Student: What is the starting design, and how does it sit on its target?

The target, a DUF7507 domain-containing protein from Pedobacter sp. R20-19: NPATPACPTCTITPLPSSPAIRLTKTGSFADANNNGKAEVGETINYTFKVENTGNVTVTDLNITDTKVTIVGGPITLAPGATDNSTFTAAYTITQTDVDAGRVDNLATATGKDPKGNPVSDDSESGNPADPN

The starting binder: QSLEDLFLEGYSPEERPILRFGFSIMKRIIPLLQSDSEADRARGVRNFDALMKQLREQFDQLAKNQQ

Predicted starting complex, target first:
Amino acid sequence: NPATPACPTCTITPLPSSPAIRLTKTGSFADANNNGKAEVGETINYTFKVENTGNVTVTDLNITDTKVTIVGGPITLAPGATDNSTFTAAYTITQTDVDAGRVDNLATATGKDPKGNPVSDDSESGNPADPN
Amino acid sequence: QSLEDLFLEGYSPEERPILRFGFSIMKRIIPLLQSDSEADRARGVRNFDALMKQLREQFDQLAKNQQ
């Protein structure tokens, strides 16, 4: 065992480490004028659910997004814990979005396992509950 | 009717959601800024800066949309 601890006479049984997080992004319309059209200037409110689906604590957990600055964080999540409320963002719809008929953006959650190694998940890249 | 609602009546329908978002987030940031913990105050400052940047981005985009 190359990771010998400070107890040279101890038996070492390695414990498997499975760091993992899962990011879910939910958008809702703050339709201020309710005129039946998707319009430039309307706001989408984003909320985020982050789950620690692994068996180790994840620290320094933040969320970033390609289009918007996200408010909240950083947080620490114990194994199995979920955060539903810390991270939020809002996005104002542009003419380009209306012309395209959709708003696309990518959110990425990042954190660190107890050894300092990165842990991440994208809202689009590997989680079927979180497609964009 | 709350003071927030009365304040927002002076703004356009497009401006109100941006400001309402700002108010909702400030309610969570203020306790951090007022905390005895340096770590909490630092987190509060970081989140206040992020909120200001977010609000600026939304108002800039709203202004651009008027072209």

Tutor: It is a helical minibinder lying across the target's strands and loops. On its second helix, F21 rests on target T88, A89 and A90. Its third helix runs from target P74, past V71 and T69, to T92 and V40. All structures and binding effects here are computed, not measured.

Student: In the first round, is E57→A predicted to make a better binder?

Tutor: No, a comparable one. Binder E57 hydrogen-bonds to target T69, and alanine makes no lasting contact, so those bonds seem dispensable here. The start remains our baseline.

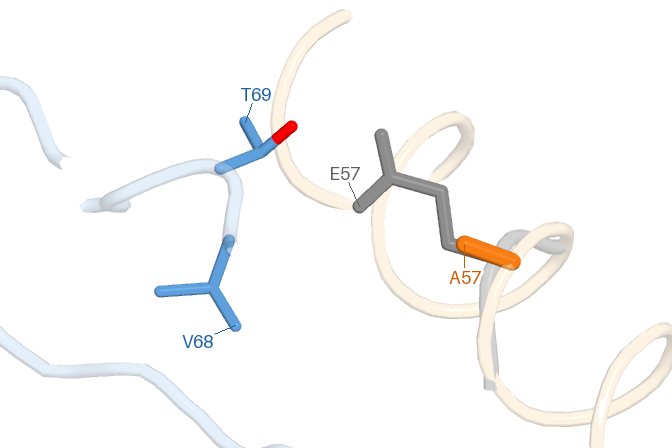
E57→A beside target V68 and T69, with the old side chain gray, the new one orange and the target blue. Dashes in these pictures mark polar contacts in a single prediction; only those that persist from model to model count as bonds in the text.

Student: Would ordering I18→F + F21→I give me a better binder?

Tutor: No, a worse one is predicted, with no reliable binding geometry. Binder I18 only grazes the target, while F21 covers target T88 to A90. Losing that flat ring may matter, but either swap could be responsible.

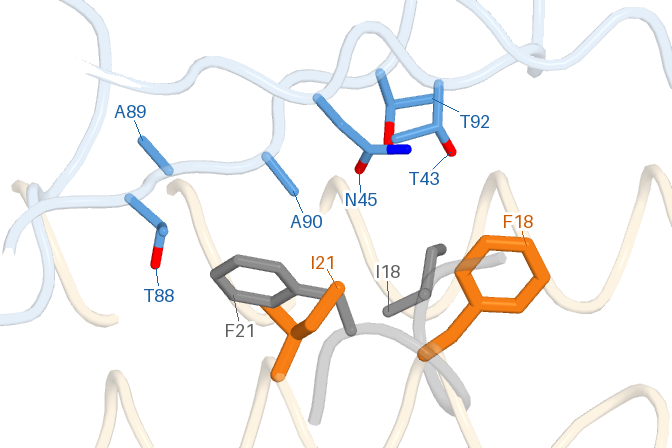
I18→F + F21→I near target T43, T88, A90 and T92.

Student: Weaker or stronger with N65→V?

Tutor: Much stronger, by prediction, and it becomes the baseline. Valine gives up a hydrogen bond to the backbone of target I93, keeps V40 and adds T94, whose methyl groups plausibly suit a small nonpolar neighbour. Binder Q58 also gains a backbone hydrogen bond with target T92.

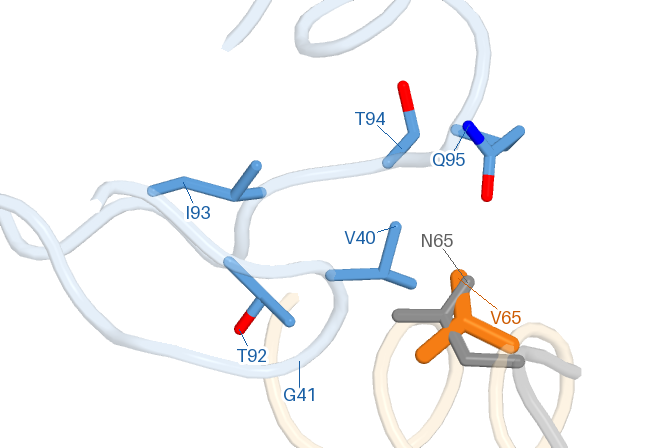
N65→V among target V40, I93 and T94.

Student: Can I order R28→Y without losing binding?

Tutor: No, predicted binding drops sharply, and the model cannot place the binder with confidence. R28 hydrogen-bonds to the backbone of target S85 and T86. Tyrosine probably cannot match arginine's reach and multiple donors.

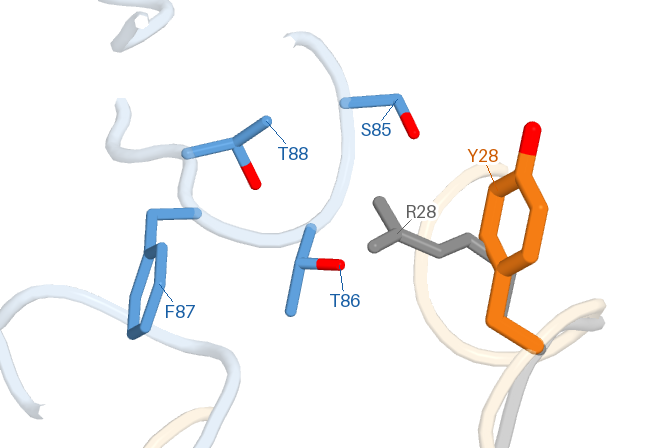
R28→Y laid onto the earlier design's pose, near target S85 and T86.

Student: Is Q58→M + L62→Y predicted to be better?

Tutor: No, far worse, with an uncertain pose. Binder Q58 hydrogen-bonds with target T92, and L62 lies against G41 and T92. Methionine lacks the amide and tyrosine adds bulk, so either could disrupt this patch.

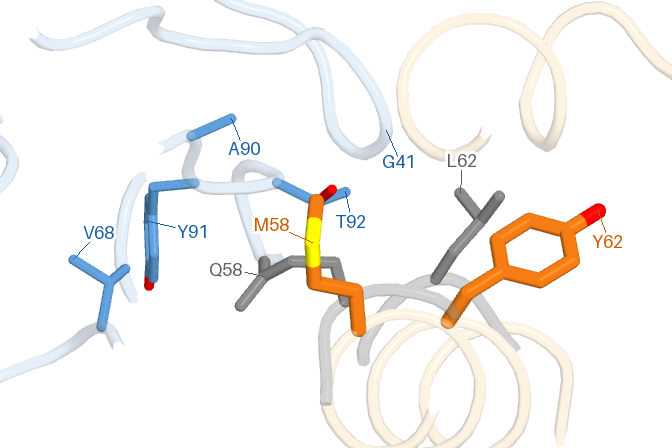
Q58→M + L62→Y beside target G41, A90 and T92.

Student: Would P17→M + Q54→M give me a better binder?

Tutor: No, an equivalent one is expected, so the baseline stays. Binder M17 shifts from target T43 to A30. M54 forfeits hydrogen bonds to the backbone of target T69 and A90 but still touches both and adds A89. Gains and losses may cancel.

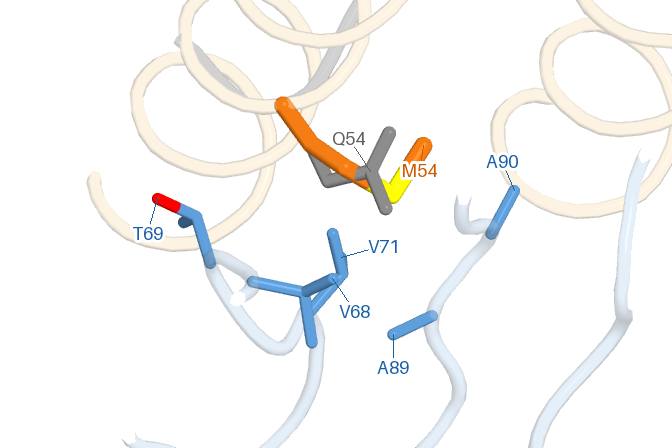
Q54→M near target T69, V71, A89 and A90.

Student: Weaker or stronger with I25→L + A50→R?

Tutor: Much weaker in the prediction, and no dependable pose emerges. Binder I25 leans on target V71, and A50 skims T69 to V71. Arginine might crowd that loop, though leucine's different shape could also be at fault.

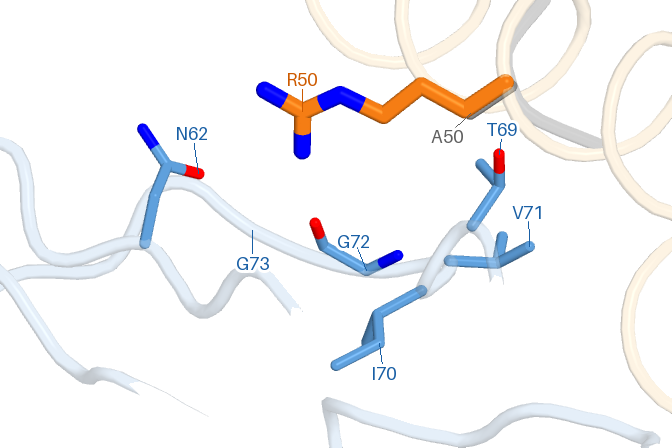
A50→R laid onto the earlier design's pose, near target T69, I70 and V71.

Student: Can I order E57→D without losing binding?

Tutor: No, computed binding falls steeply and the pose becomes uncertain. Aspartate may not reach target T69, but alanine is tolerated in the starting design, so lost hydrogen bonds are an incomplete explanation. A charge held closer to the helix might itself be unfavorable.

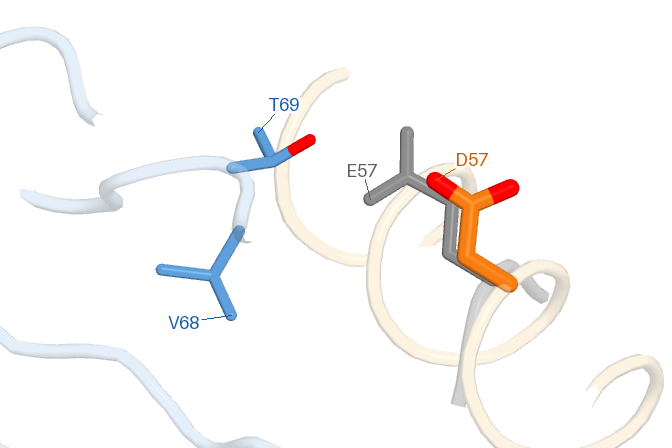
E57→D beside target V68 and T69.

Student: Is E14→F + F21→W predicted to be better?

Tutor: Yes, and both swaps enter the baseline. Binder E14 hardly meets the target, whereas F14 lies on A32, G41 and E42. W21 keeps phenylalanine's contacts and adds a hydrogen bond to target T88, as its ring NH allows. Either swap or both could bring the gain.

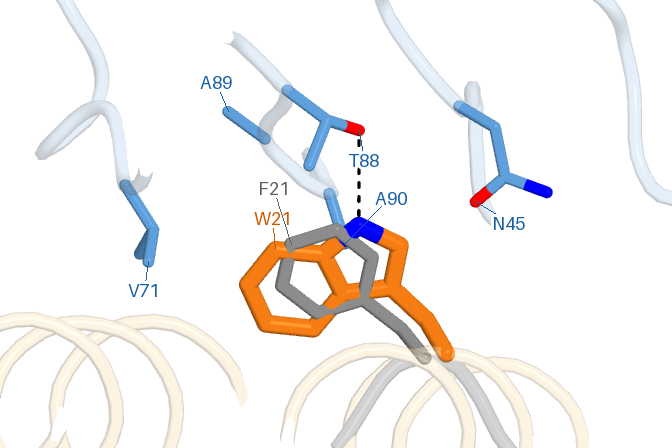
F21→W against target V71, T88, A89 and A90.

Student: Would ordering P17→L + K53→R improve on that?

Tutor: No, the model gives a worse binder. L17 touches target A30 and T43 just as proline does, while R53 loses lysine's hydrogen bond to target T69. That loss may contribute, as may replacing a rigid proline.

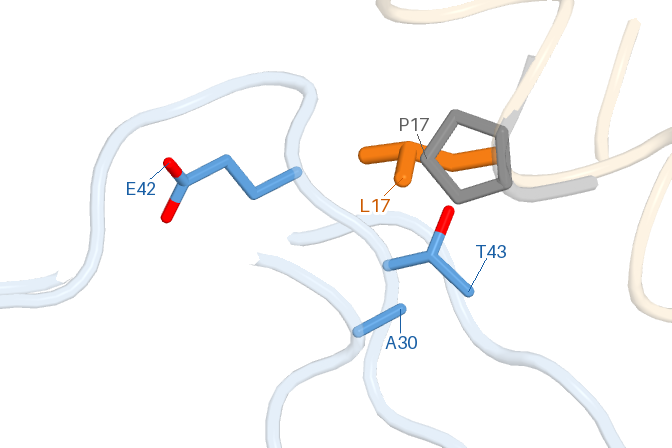
P17→L near target A30 and T43.

Student: Weaker or stronger with R43→W?

Tutor: Neither, as modelled, so arginine stays. It hydrogen-bonds to the backbone of target G72, while tryptophan spreads over G72 to P74 and T86 and bonds to the backbone of G73 and P74. More contact need not mean tighter binding.

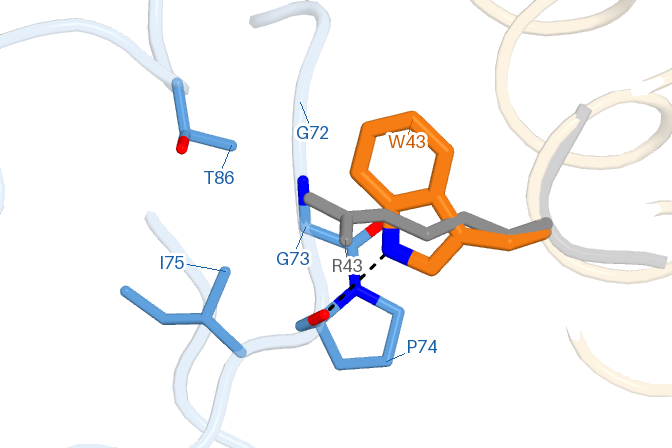
R43→W over target G72, G73, P74 and T86.

Student: Can I order L6→R + I25→V without losing binding?

Tutor: Yes, predicted binding improves, and this is the new baseline. Binder position 6 has no steady target contact either way. V25 keeps target V71 and releases T88. A smaller side chain may let the helices settle, but the contacts do not show which swap helps.

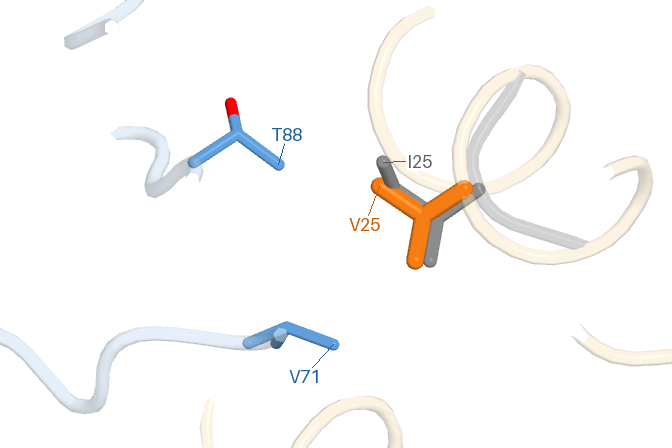
I25→V beside target V71 and T88.

Student: Is F14→H predicted to be better?

Tutor: No, comparable, and F14 stays. Both rings cover target G41 and E42, and histidine adds a hydrogen bond to the G41 backbone. A flat ring may be enough here, polar or not.

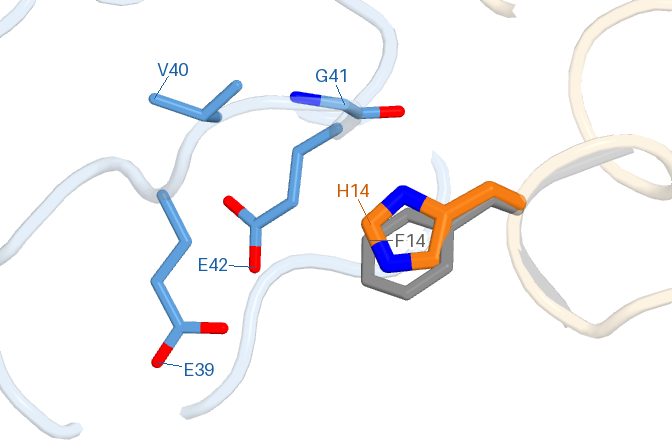
F14→H beside target G41 and E42.

Student: Would L62→V give me a better binder?

Tutor: No, a worse one is expected. Leucine reaches target G41 and T92, while the shorter valine only brushes T92. Binder Q58 and Q61 also each lose a hydrogen bond with T92, suggesting that leucine supports the whole patch.

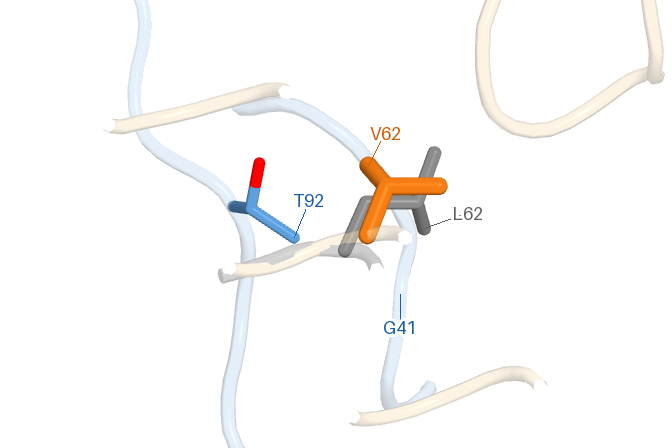
L62→V near target G41 and T92.

Student: Weaker or stronger with P17→L + Q61→Y?

Tutor: Far weaker, by prediction. L17 adds target A30 and A32, and Y61 adds V40, but glutamine's hydrogen bond to the T92 backbone disappears, as does binder Q58's backbone bond there. Disturbing T92 is a plausible cause, though P17→L appears in both this pair and an earlier weaker one.

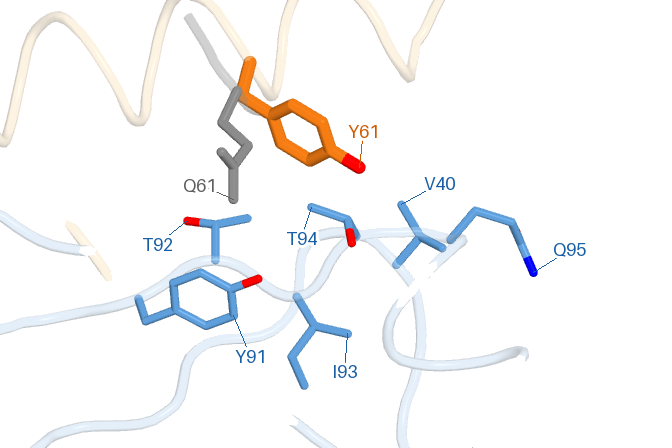
Q61→Y near target V40, T92 and T94.

Student: Can I order F14→Y + V65→Y without losing binding?

Tutor: No, computed binding drops. Y14 keeps target G41 and E42, while Y65 keeps V40 and T94 and adds a hydrogen bond to the Q95 backbone. These contacts do not explain the decline, though bulk at 65 is one possibility.

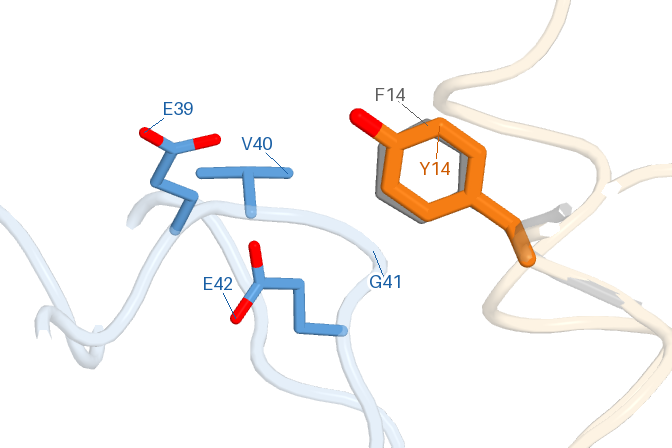
F14→Y beside target G41 and E42.

Student: Is Q54→A predicted to be better?

Tutor: Yes, and it joins the baseline. Alanine drops the hydrogen bonds to the backbone of target T69 and A90 but still touches T69, and binder L51 regains target V71. Since the long methionine brings no gain in its pair, small size may be what helps the helix fit.

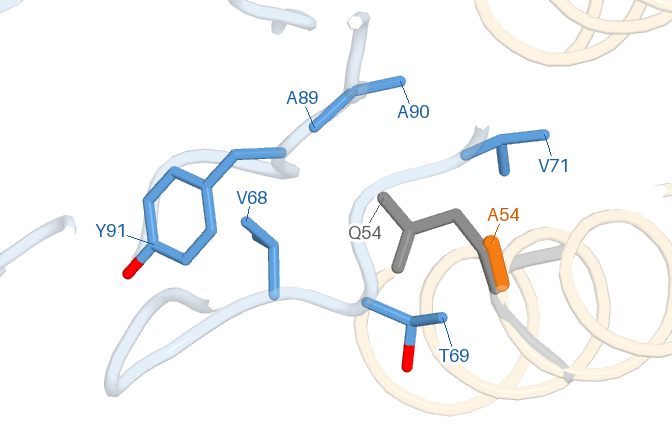
Q54→A near target T69, V71 and A90.

Student: Would ordering R43→H give me a better binder?

Tutor: No, an equivalent one is predicted, so the baseline holds. Histidine stays against target G73 without arginine's hydrogen bond to its backbone. As with tryptophan, this position seems forgiving.

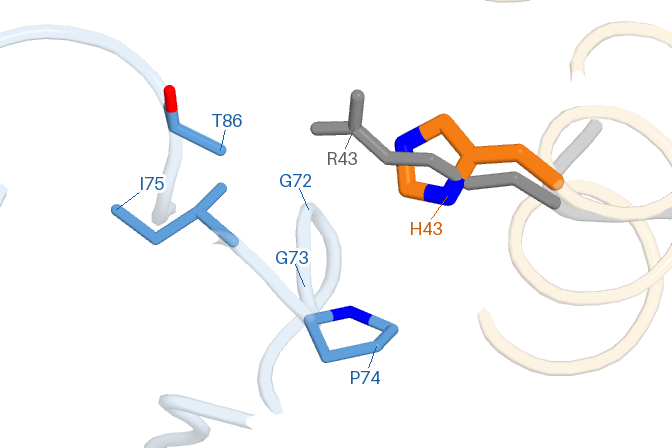
R43→H beside target G72, G73 and P74.

Student: Weaker or stronger with W21→R + A50→S?

Tutor: Weaker, as modelled. S50, like alanine, scarcely touches the target. R21 hydrogen-bonds to target T88 but loses V71, as does binder V25. Trading a broad ring for a charge is the likelier cause, though the pair leaves that open.

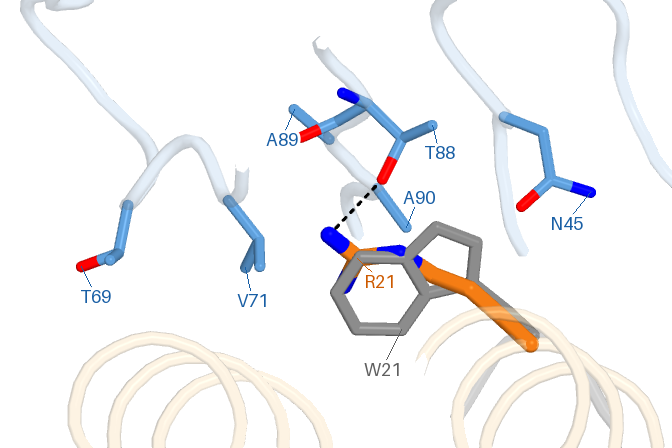
W21→R near target V71, T88, A89 and A90.

Student: Which design comes out best overall?

Tutor: The one carrying L6→R + E14→F + F21→W + I25→V + Q54→A + N65→V. It is predicted to bind far better than the start, with a confidently modelled interface.

Its sequence: QSLEDRFLEGYSPFERPILRWGFSVMKRIIPLLQSDSEADRARGVRNFDALMKALREQFDQLAKVQQ

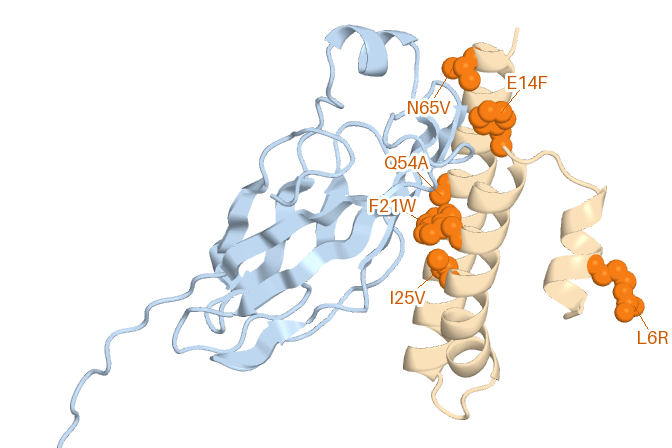
The final complex, with the target pale blue, the binder pale orange and side chains that differ from the start as orange spheres.

Student: So what does this target want from a binder?

Tutor: The predictions favor close nonpolar packing with a few well-placed hydrogen bonds. The best-supported binder choices are valine at 65 against target V40 and T94, leucine at 62 against G41 and T92, alanine at 54 beside T69, and arginine at 28 reaching the S85 and T86 backbone.

Paired swaps suggest, less firmly, tryptophan at binder 21 over target T88 to A90, a ring at 14 over G41 and E42, valine at 25 against V71, and keeping glutamines at 58 and 61 for T92. Binder N47 bonds to the backbone of target G72 and G73 but is untested, while binder 43 tolerates variety.

The predictions argue against tyrosine at 28, aspartate at 57 and valine at 62. More tentatively, avoid losing the ring at 21, leucine at 17, and bulky replacements at 50, 61, 62 or 65.